The starting design is a 65-residue helical minibinder that sits against the C-terminal region of flavodoxin from Chromohalobacter. All structures described here are computer models, and the effects on binding are predicted from them rather than measured.

Target sequence: MFTVHIFPTSVFGSTLEVADYVDSLLSGSDCNPKLHESFTSDDIGLACSDVLIFMVATTGNGDFPKQFRAIYADILSRNLDLSSSRVGVIAFGDSSYKQFCGAGKKLHDAIQDQKCECLCPLLKIDASSYVEPEDVIAAWLASEFRVLVND

Starting binder sequence: SDLFEQLSISERATILLQIIQEFAAEQKAKGADPEEARRFFKALIKLIVELVEEELEEEEERRRQ

The binder's second and third helices form the interface. At one end, binder S10, T14, L17, I45, V49, V52 and L56 lie along the target helix that carries D135, A139, S143 and E144, and binder K42 forms a salt bridge with D135. In the middle, binder Q21 hydrogen-bonds to the backbone of a target strand at K124 and D126. At the other end, binder K28, A32, P34, A37 and R38 gather around Y130, which belongs to a target loop.

When it comes to A13K, predicted binding to the target gets worse. Binder A13, in the second helix, only grazes target S143, and with lysine there the binder cannot be placed reliably. A long, charged side chain may be hard to accommodate beside the target helix, even with acidic E144 nearby. The starting design remains the current lead.

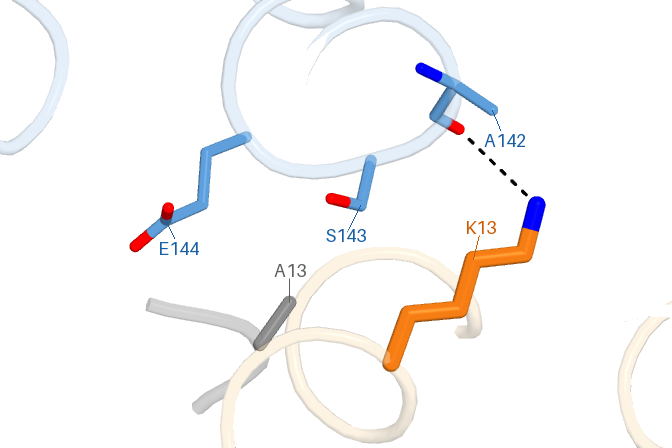
Binder substitution A13K, with the old side chain in gray, the new one in orange and target A142, S143 and E144 in blue. Throughout, dashed lines are the polar contacts of just the one model drawn; the discussion ignores those that don't recur across predictions.

Introduced into the binder, K28L gives a lower predicted affinity. Binder K28, in the second helix, rests against target Y130 and hydrogen-bonds to the backbone of target S128. The variant has no well-defined binding mode. Leucine offers a nonpolar surface but lacks lysine's reach and amino group, which may account for the loss.

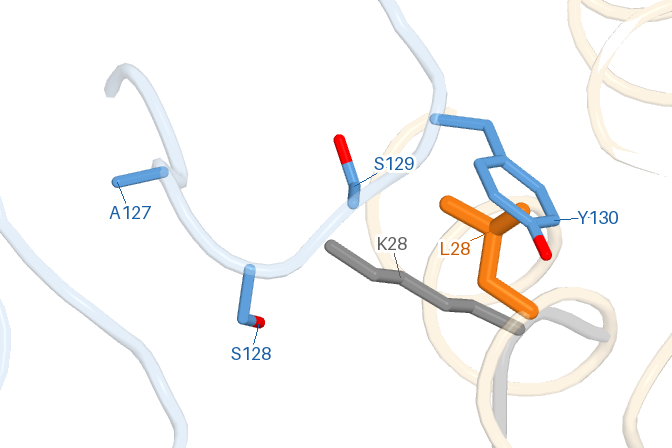
K28L superimposed on the earlier design's pose, with target A127, S128, S129 and Y130.

K28V, when placed in the current lead, shifts modelled binding unfavorably. Again the position of the binder becomes uncertain. Valine is shorter still, cannot donate a side-chain hydrogen bond to target S128, and is less suited to a helix. Together with the leucine result, this suggests that hydrophobicity alone is not enough beside target Y130.

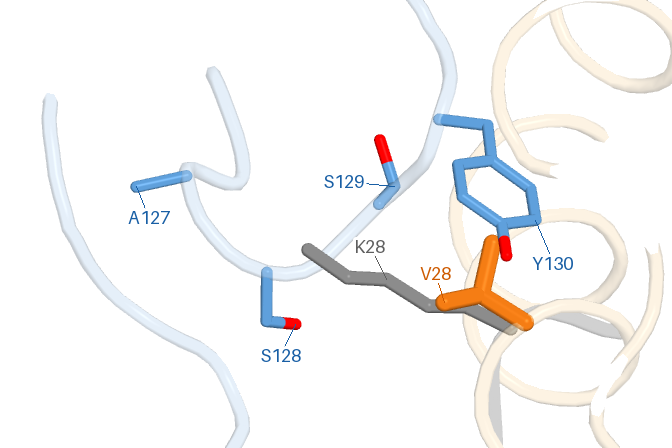
K28V superimposed on the earlier design's pose, with target A127, S128, S129 and Y130.

Introducing T14V is predicted to raise binding substantially. Binder T14, in the second helix, contacts target P121 and E144 and hydrogen-bonds to the latter. Valine keeps only the P121 contact, while binder S10 gains packing against P121 and binder Q21 against target D126. Valine has nearly the shape of threonine, with a methyl replacing the hydroxyl, so a nonpolar surface against the proline ring is plausibly worth more here than the hydrogen bond. T14V is carried forward.

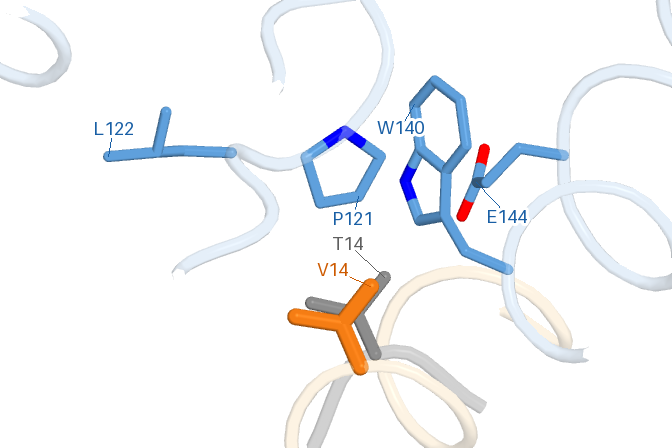
T14V with target P121, L122, W140 and E144.

The binder with E54R roughly matches the current lead in computed affinity. Position 54, in the binder's third helix, makes no persistent contact with the target as either glutamate or arginine, which probably explains why even a charge reversal has little effect. The substitution is not kept.

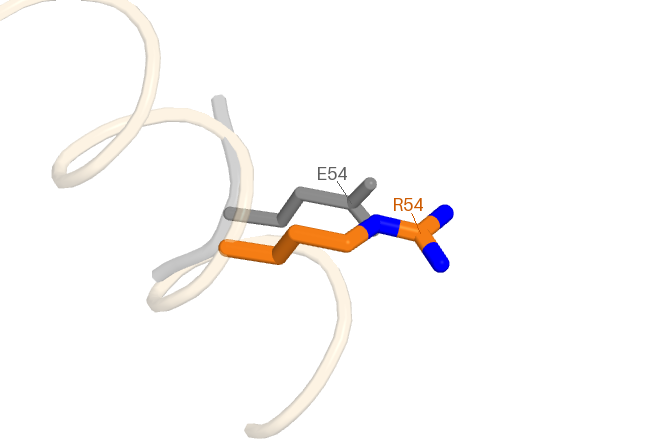
E54R, with no target residue close enough to be drawn.

With K28G, predicted binding gets much worse. In the current lead, binder K28 lies against target Y130, whereas the glycine variant yields no dependable model of the complex. Glycine removes the side chain entirely and makes a helix more flexible, and either effect could disturb the site that receives the tyrosine.

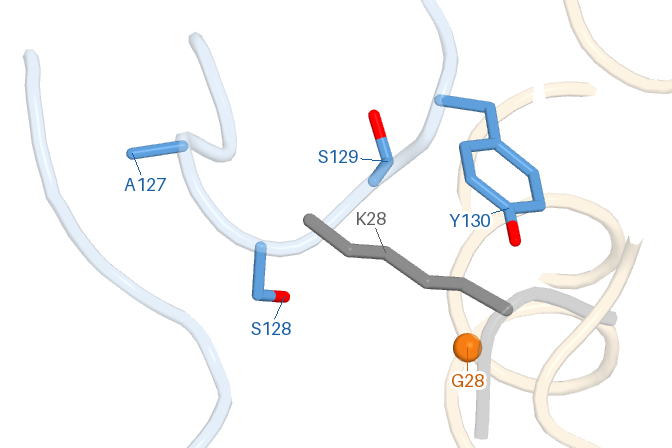
K28G superimposed on the earlier design's pose, with target A127, S128, S129 and Y130.

Once in the binder, A25L compromises the expected affinity. Binder A25, in the second helix, sits against target S129, and leucine contacts S128 instead. Binder V14 gains contact with target E144 and binder Q21 gains a backbone hydrogen bond to S129, but the packing of S10 against target P121 and of Q21 against target D126 is lost. The larger side chain seems to nudge the helix into a less favorable position.

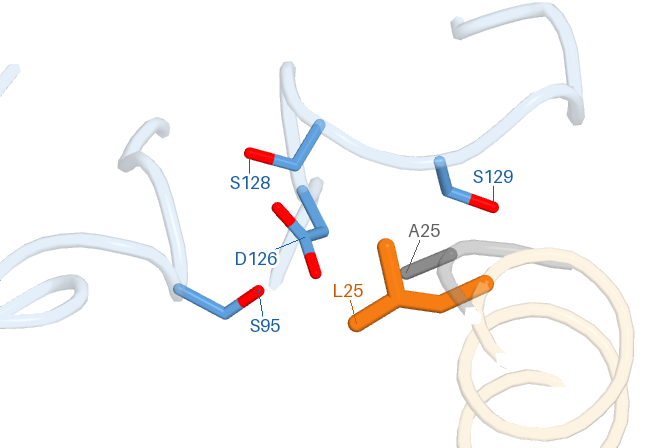
A25L with target S95, D126, S128 and S129.

P34L, placed in the current lead, shifts predicted binding sharply for the worse. Binder P34 touches target Y130 from the start of the third helix, and the leucine variant finds no clear seat on the target. Proline restricts the backbone and often suits the first turn of a helix, so it may both shape this corner and supply a surface for the aromatic ring.

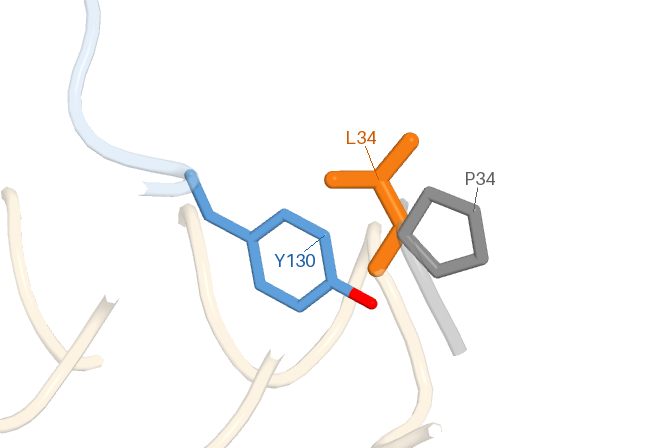
P34L with target Y130.

Introducing Q18E/F41M/I45V is expected to lower binding. Binder Q18 contacts target K124 and hydrogen-bonds to its backbone, whereas glutamate only brushes L122 and K124, despite the lysine's opposite charge. Binder M41 and V45 keep their predecessors' contacts with target V131 and D135, respectively, and binder A24 gains one with Y130. Loss of the glutamine amide is a plausible cause, but the three substitutions are not separated.

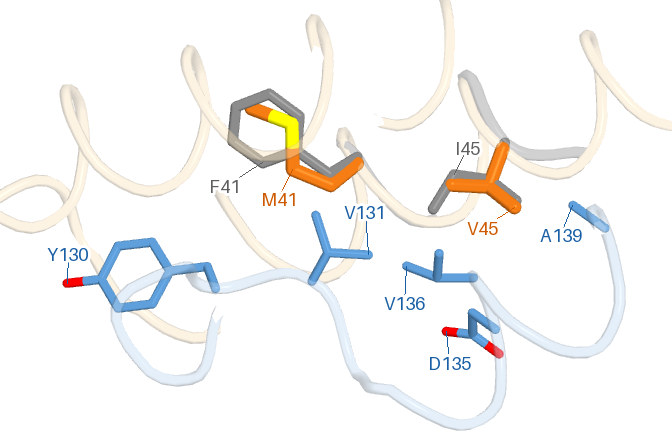
I45V and F41M with target Y130, V131, D135, V136 and A139.

The binder with A32G is predicted to underperform the current lead by a wide margin. Binder A32, in the loop between the two interface helices, hydrogen-bonds through its backbone to target Y130. The variant cannot be positioned with confidence. Glycine could in principle make the same bond, so the contact alone does not explain the result; added loop flexibility might.

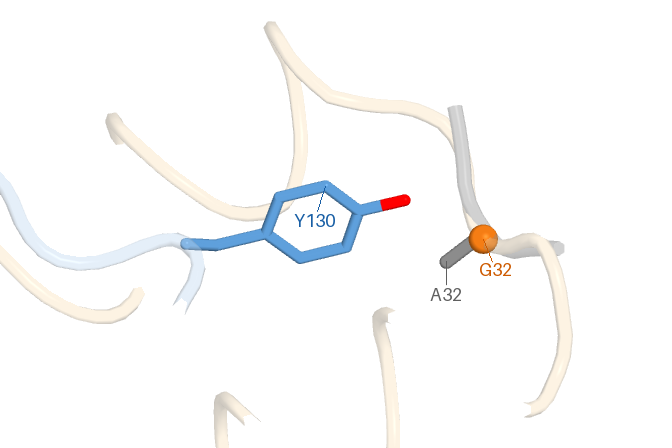
A32G with target Y130.

In the case of V14P/K28R/A32E, modelled binding gets far worse. The substitutions alter the binder's contact with target P121 and two of its contacts with Y130, and no reliable arrangement of the complex emerges. Proline within the second helix is a natural suspect because it interrupts backbone hydrogen bonding, although this variant cannot assign the loss to any one change.

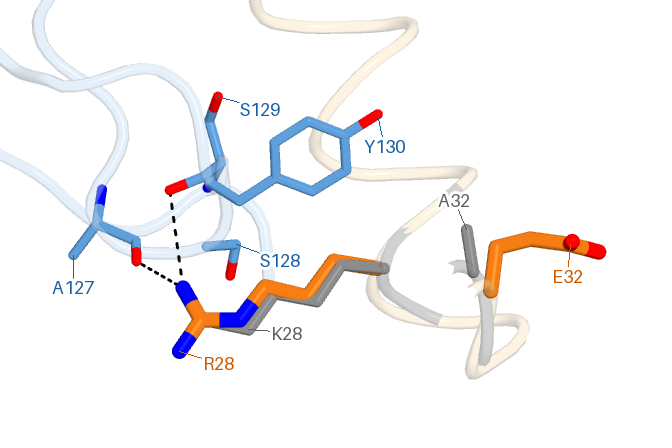
K28R and A32E with target A127, S128, S129 and Y130.

Introduced together, S10H/L17I/V52A give a greatly reduced predicted affinity. Binder position 10 trades target P121 and E144 for S143 and V147, including a hydrogen bond to the S143 backbone. Binder L17 contacts target V136, A139 and W140, but isoleucine reaches only A139, and A52 retains little of valine's contact with S143. Binder V14 moves from P121 to E144 and Q18 loses its packing against target K124, while A24 gains target S129 and Y130. Thinner nonpolar packing may underlie the decline, though the share of each substitution is unknown.

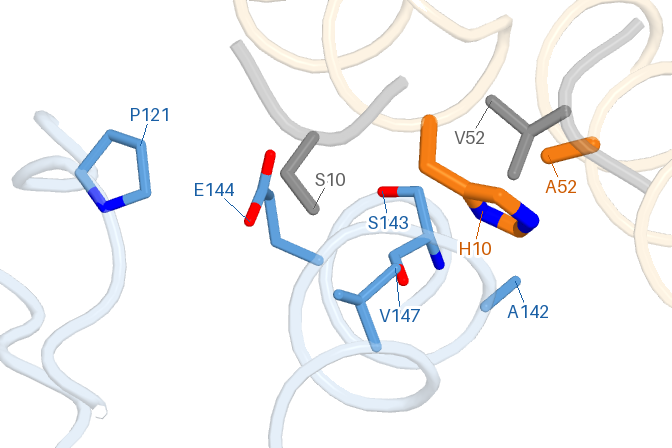
S10H and V52A with target P121, A142, S143, E144 and V147.

Q18M, when placed in the current lead, causes a large unfavorable shift in computed binding. Binder Q18 hydrogen-bonds to the backbone of target K124, and the methionine variant has no settled placement. Methionine is similar in length but has no amide. Like the glutamate tried earlier, it cannot donate a side-chain hydrogen bond, which suggests that this lead benefits from a donor facing the target strand.

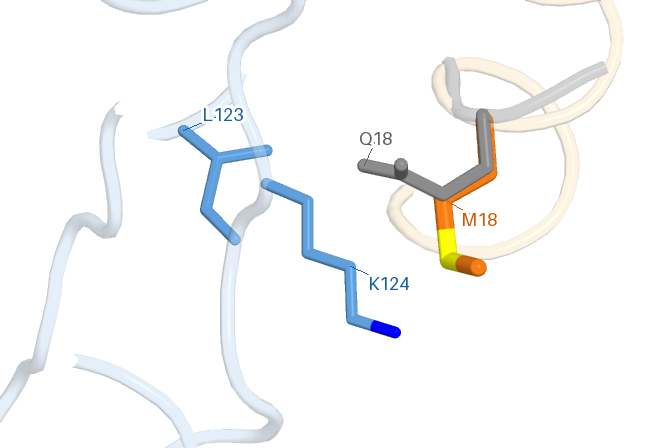
Q18M with target L123 and K124.

Introducing A24G raises predicted binding. Binder A24, in the second helix, only skims target S129, Y130 and V131, whereas glycine forms a backbone-to-backbone hydrogen bond with Y130. Binder Q21 and A25 gain backbone hydrogen bonds to S129 and binder I20 meets V131, although Q21 loses its packing against target D126 and R38 against Y130. Removing the methyl group appears to let the target loop approach more closely, outweighing glycine's usual cost in a helix. A24G joins T14V in the current lead.

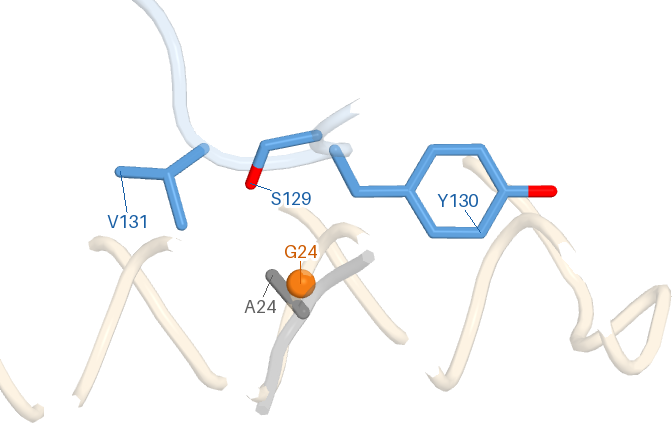
A24G with target S129, Y130 and V131.

The binder with L17Y/K28R/L56H is predicted to outbind the current lead. Binder Y17 keeps leucine's contacts with target V136, A139 and W140, adds L123, and hydrogen-bonds to S143 and the backbone of A139. Binder R28 stays against target Y130 and hydrogen-bonds to the A127 backbone. Binder L56 makes only marginal contact in the lead, but histidine lies against target S143, E144 and V147, with hydrogen bonds to E144 and the S143 backbone.

Elsewhere, binder A13, I45 and E53 gain contacts with target E144, A139 and S143, respectively. Binder I20 and R38 lose theirs with target V131 and E132, and the Q18 hydrogen bond to K124 disappears, so that bond is not needed in every setting. Each new side chain combines packing with hydrogen bonding, which may explain the gain, but none can be credited alone. All three are carried forward.

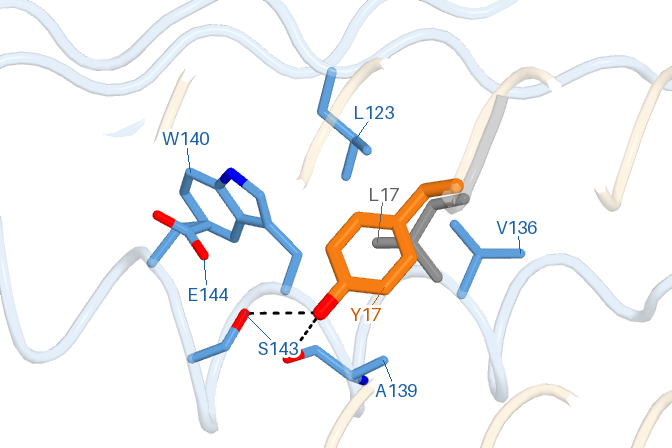
L17Y with target L123, V136, A139, W140, S143 and E144.

As for E53L, predicted binding stays about where it was. Binder E53, in the third helix, lies against target A142 and S143, and leucine keeps the S143 contact. The glutamate forms no salt bridge or hydrogen bond with the target, so its charge probably contributes little. The current lead retains E53.

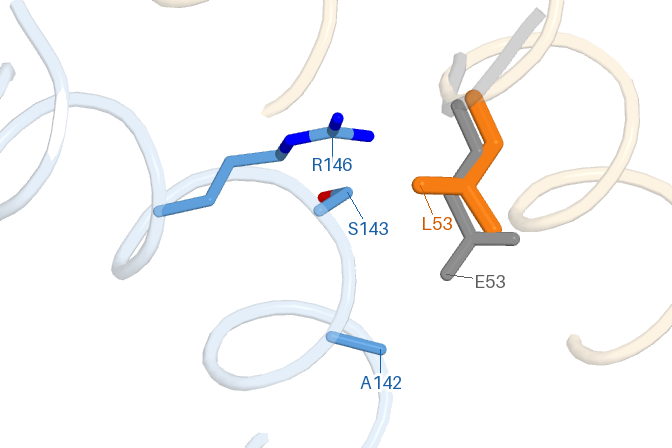
E53L with target A142, S143 and R146.

Introduced into the binder, E60Q leaves the computed affinity essentially conserved. Binder E60, late in the third helix, has only a glancing contact with target R146, and glutamine has no consistent contact. Any attraction between the two charges appears too peripheral to matter, and the substitution is not kept.

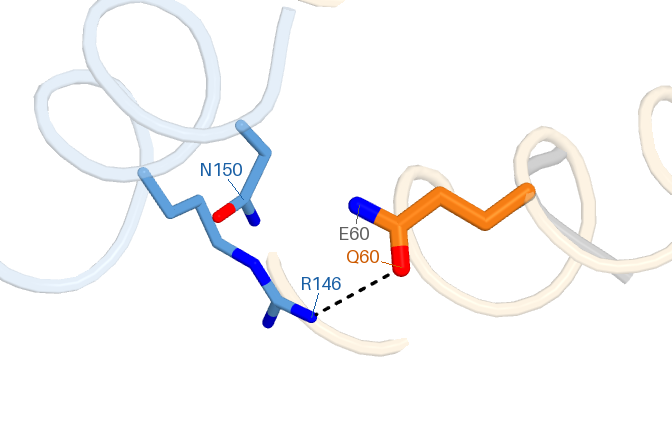
E60Q with target R146 and N150.

The best design overall carries T14V/L17Y/A24G/K28R/L56H. It is predicted to bind far better than the starting design, and its interface is modelled with confidence.

Final binder sequence: SDLFEQLSISERAVILYQIIQEFGAEQRAKGADPEEARRFFKALIKLIVELVEEEHEEEEERRRQ

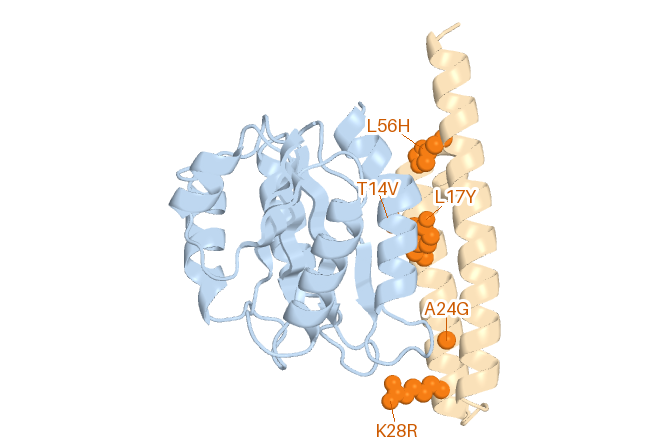
The whole final complex, with the target in pale blue, the binder in pale orange and side chains that differ from the start as orange spheres.

The predictions favor a binder that closely surrounds target Y130. That means glycine at binder position 24, a small residue at 25, a long, basic hydrogen-bond donor at 28, and A32 and P34 preserved around the turn, with A37 and F41 also against the tyrosine. Along the target strand, they favor glutamine at binder position 18, while Q21, which is never varied, supplies hydrogen bonds to the backbone of K124 and D126.

Against target P121, the preferred side chain at binder position 14 is a compact, nonpolar valine. Along the target helix, the predictions favor side chains that both pack and hydrogen-bond, such as binder Y17 and H56, although these are supported only as a set with R28. Binder I45, V49 and V52 line the same helix, and K42 keeps its salt bridge to target D135. The changes tried at binder positions 53, 54 and 60 make little difference. The predictions argue against lysine at 13, methionine at 18, leucine at 25, shorter uncharged residues at 28, and substitutions likely to loosen the turn beside target Y130.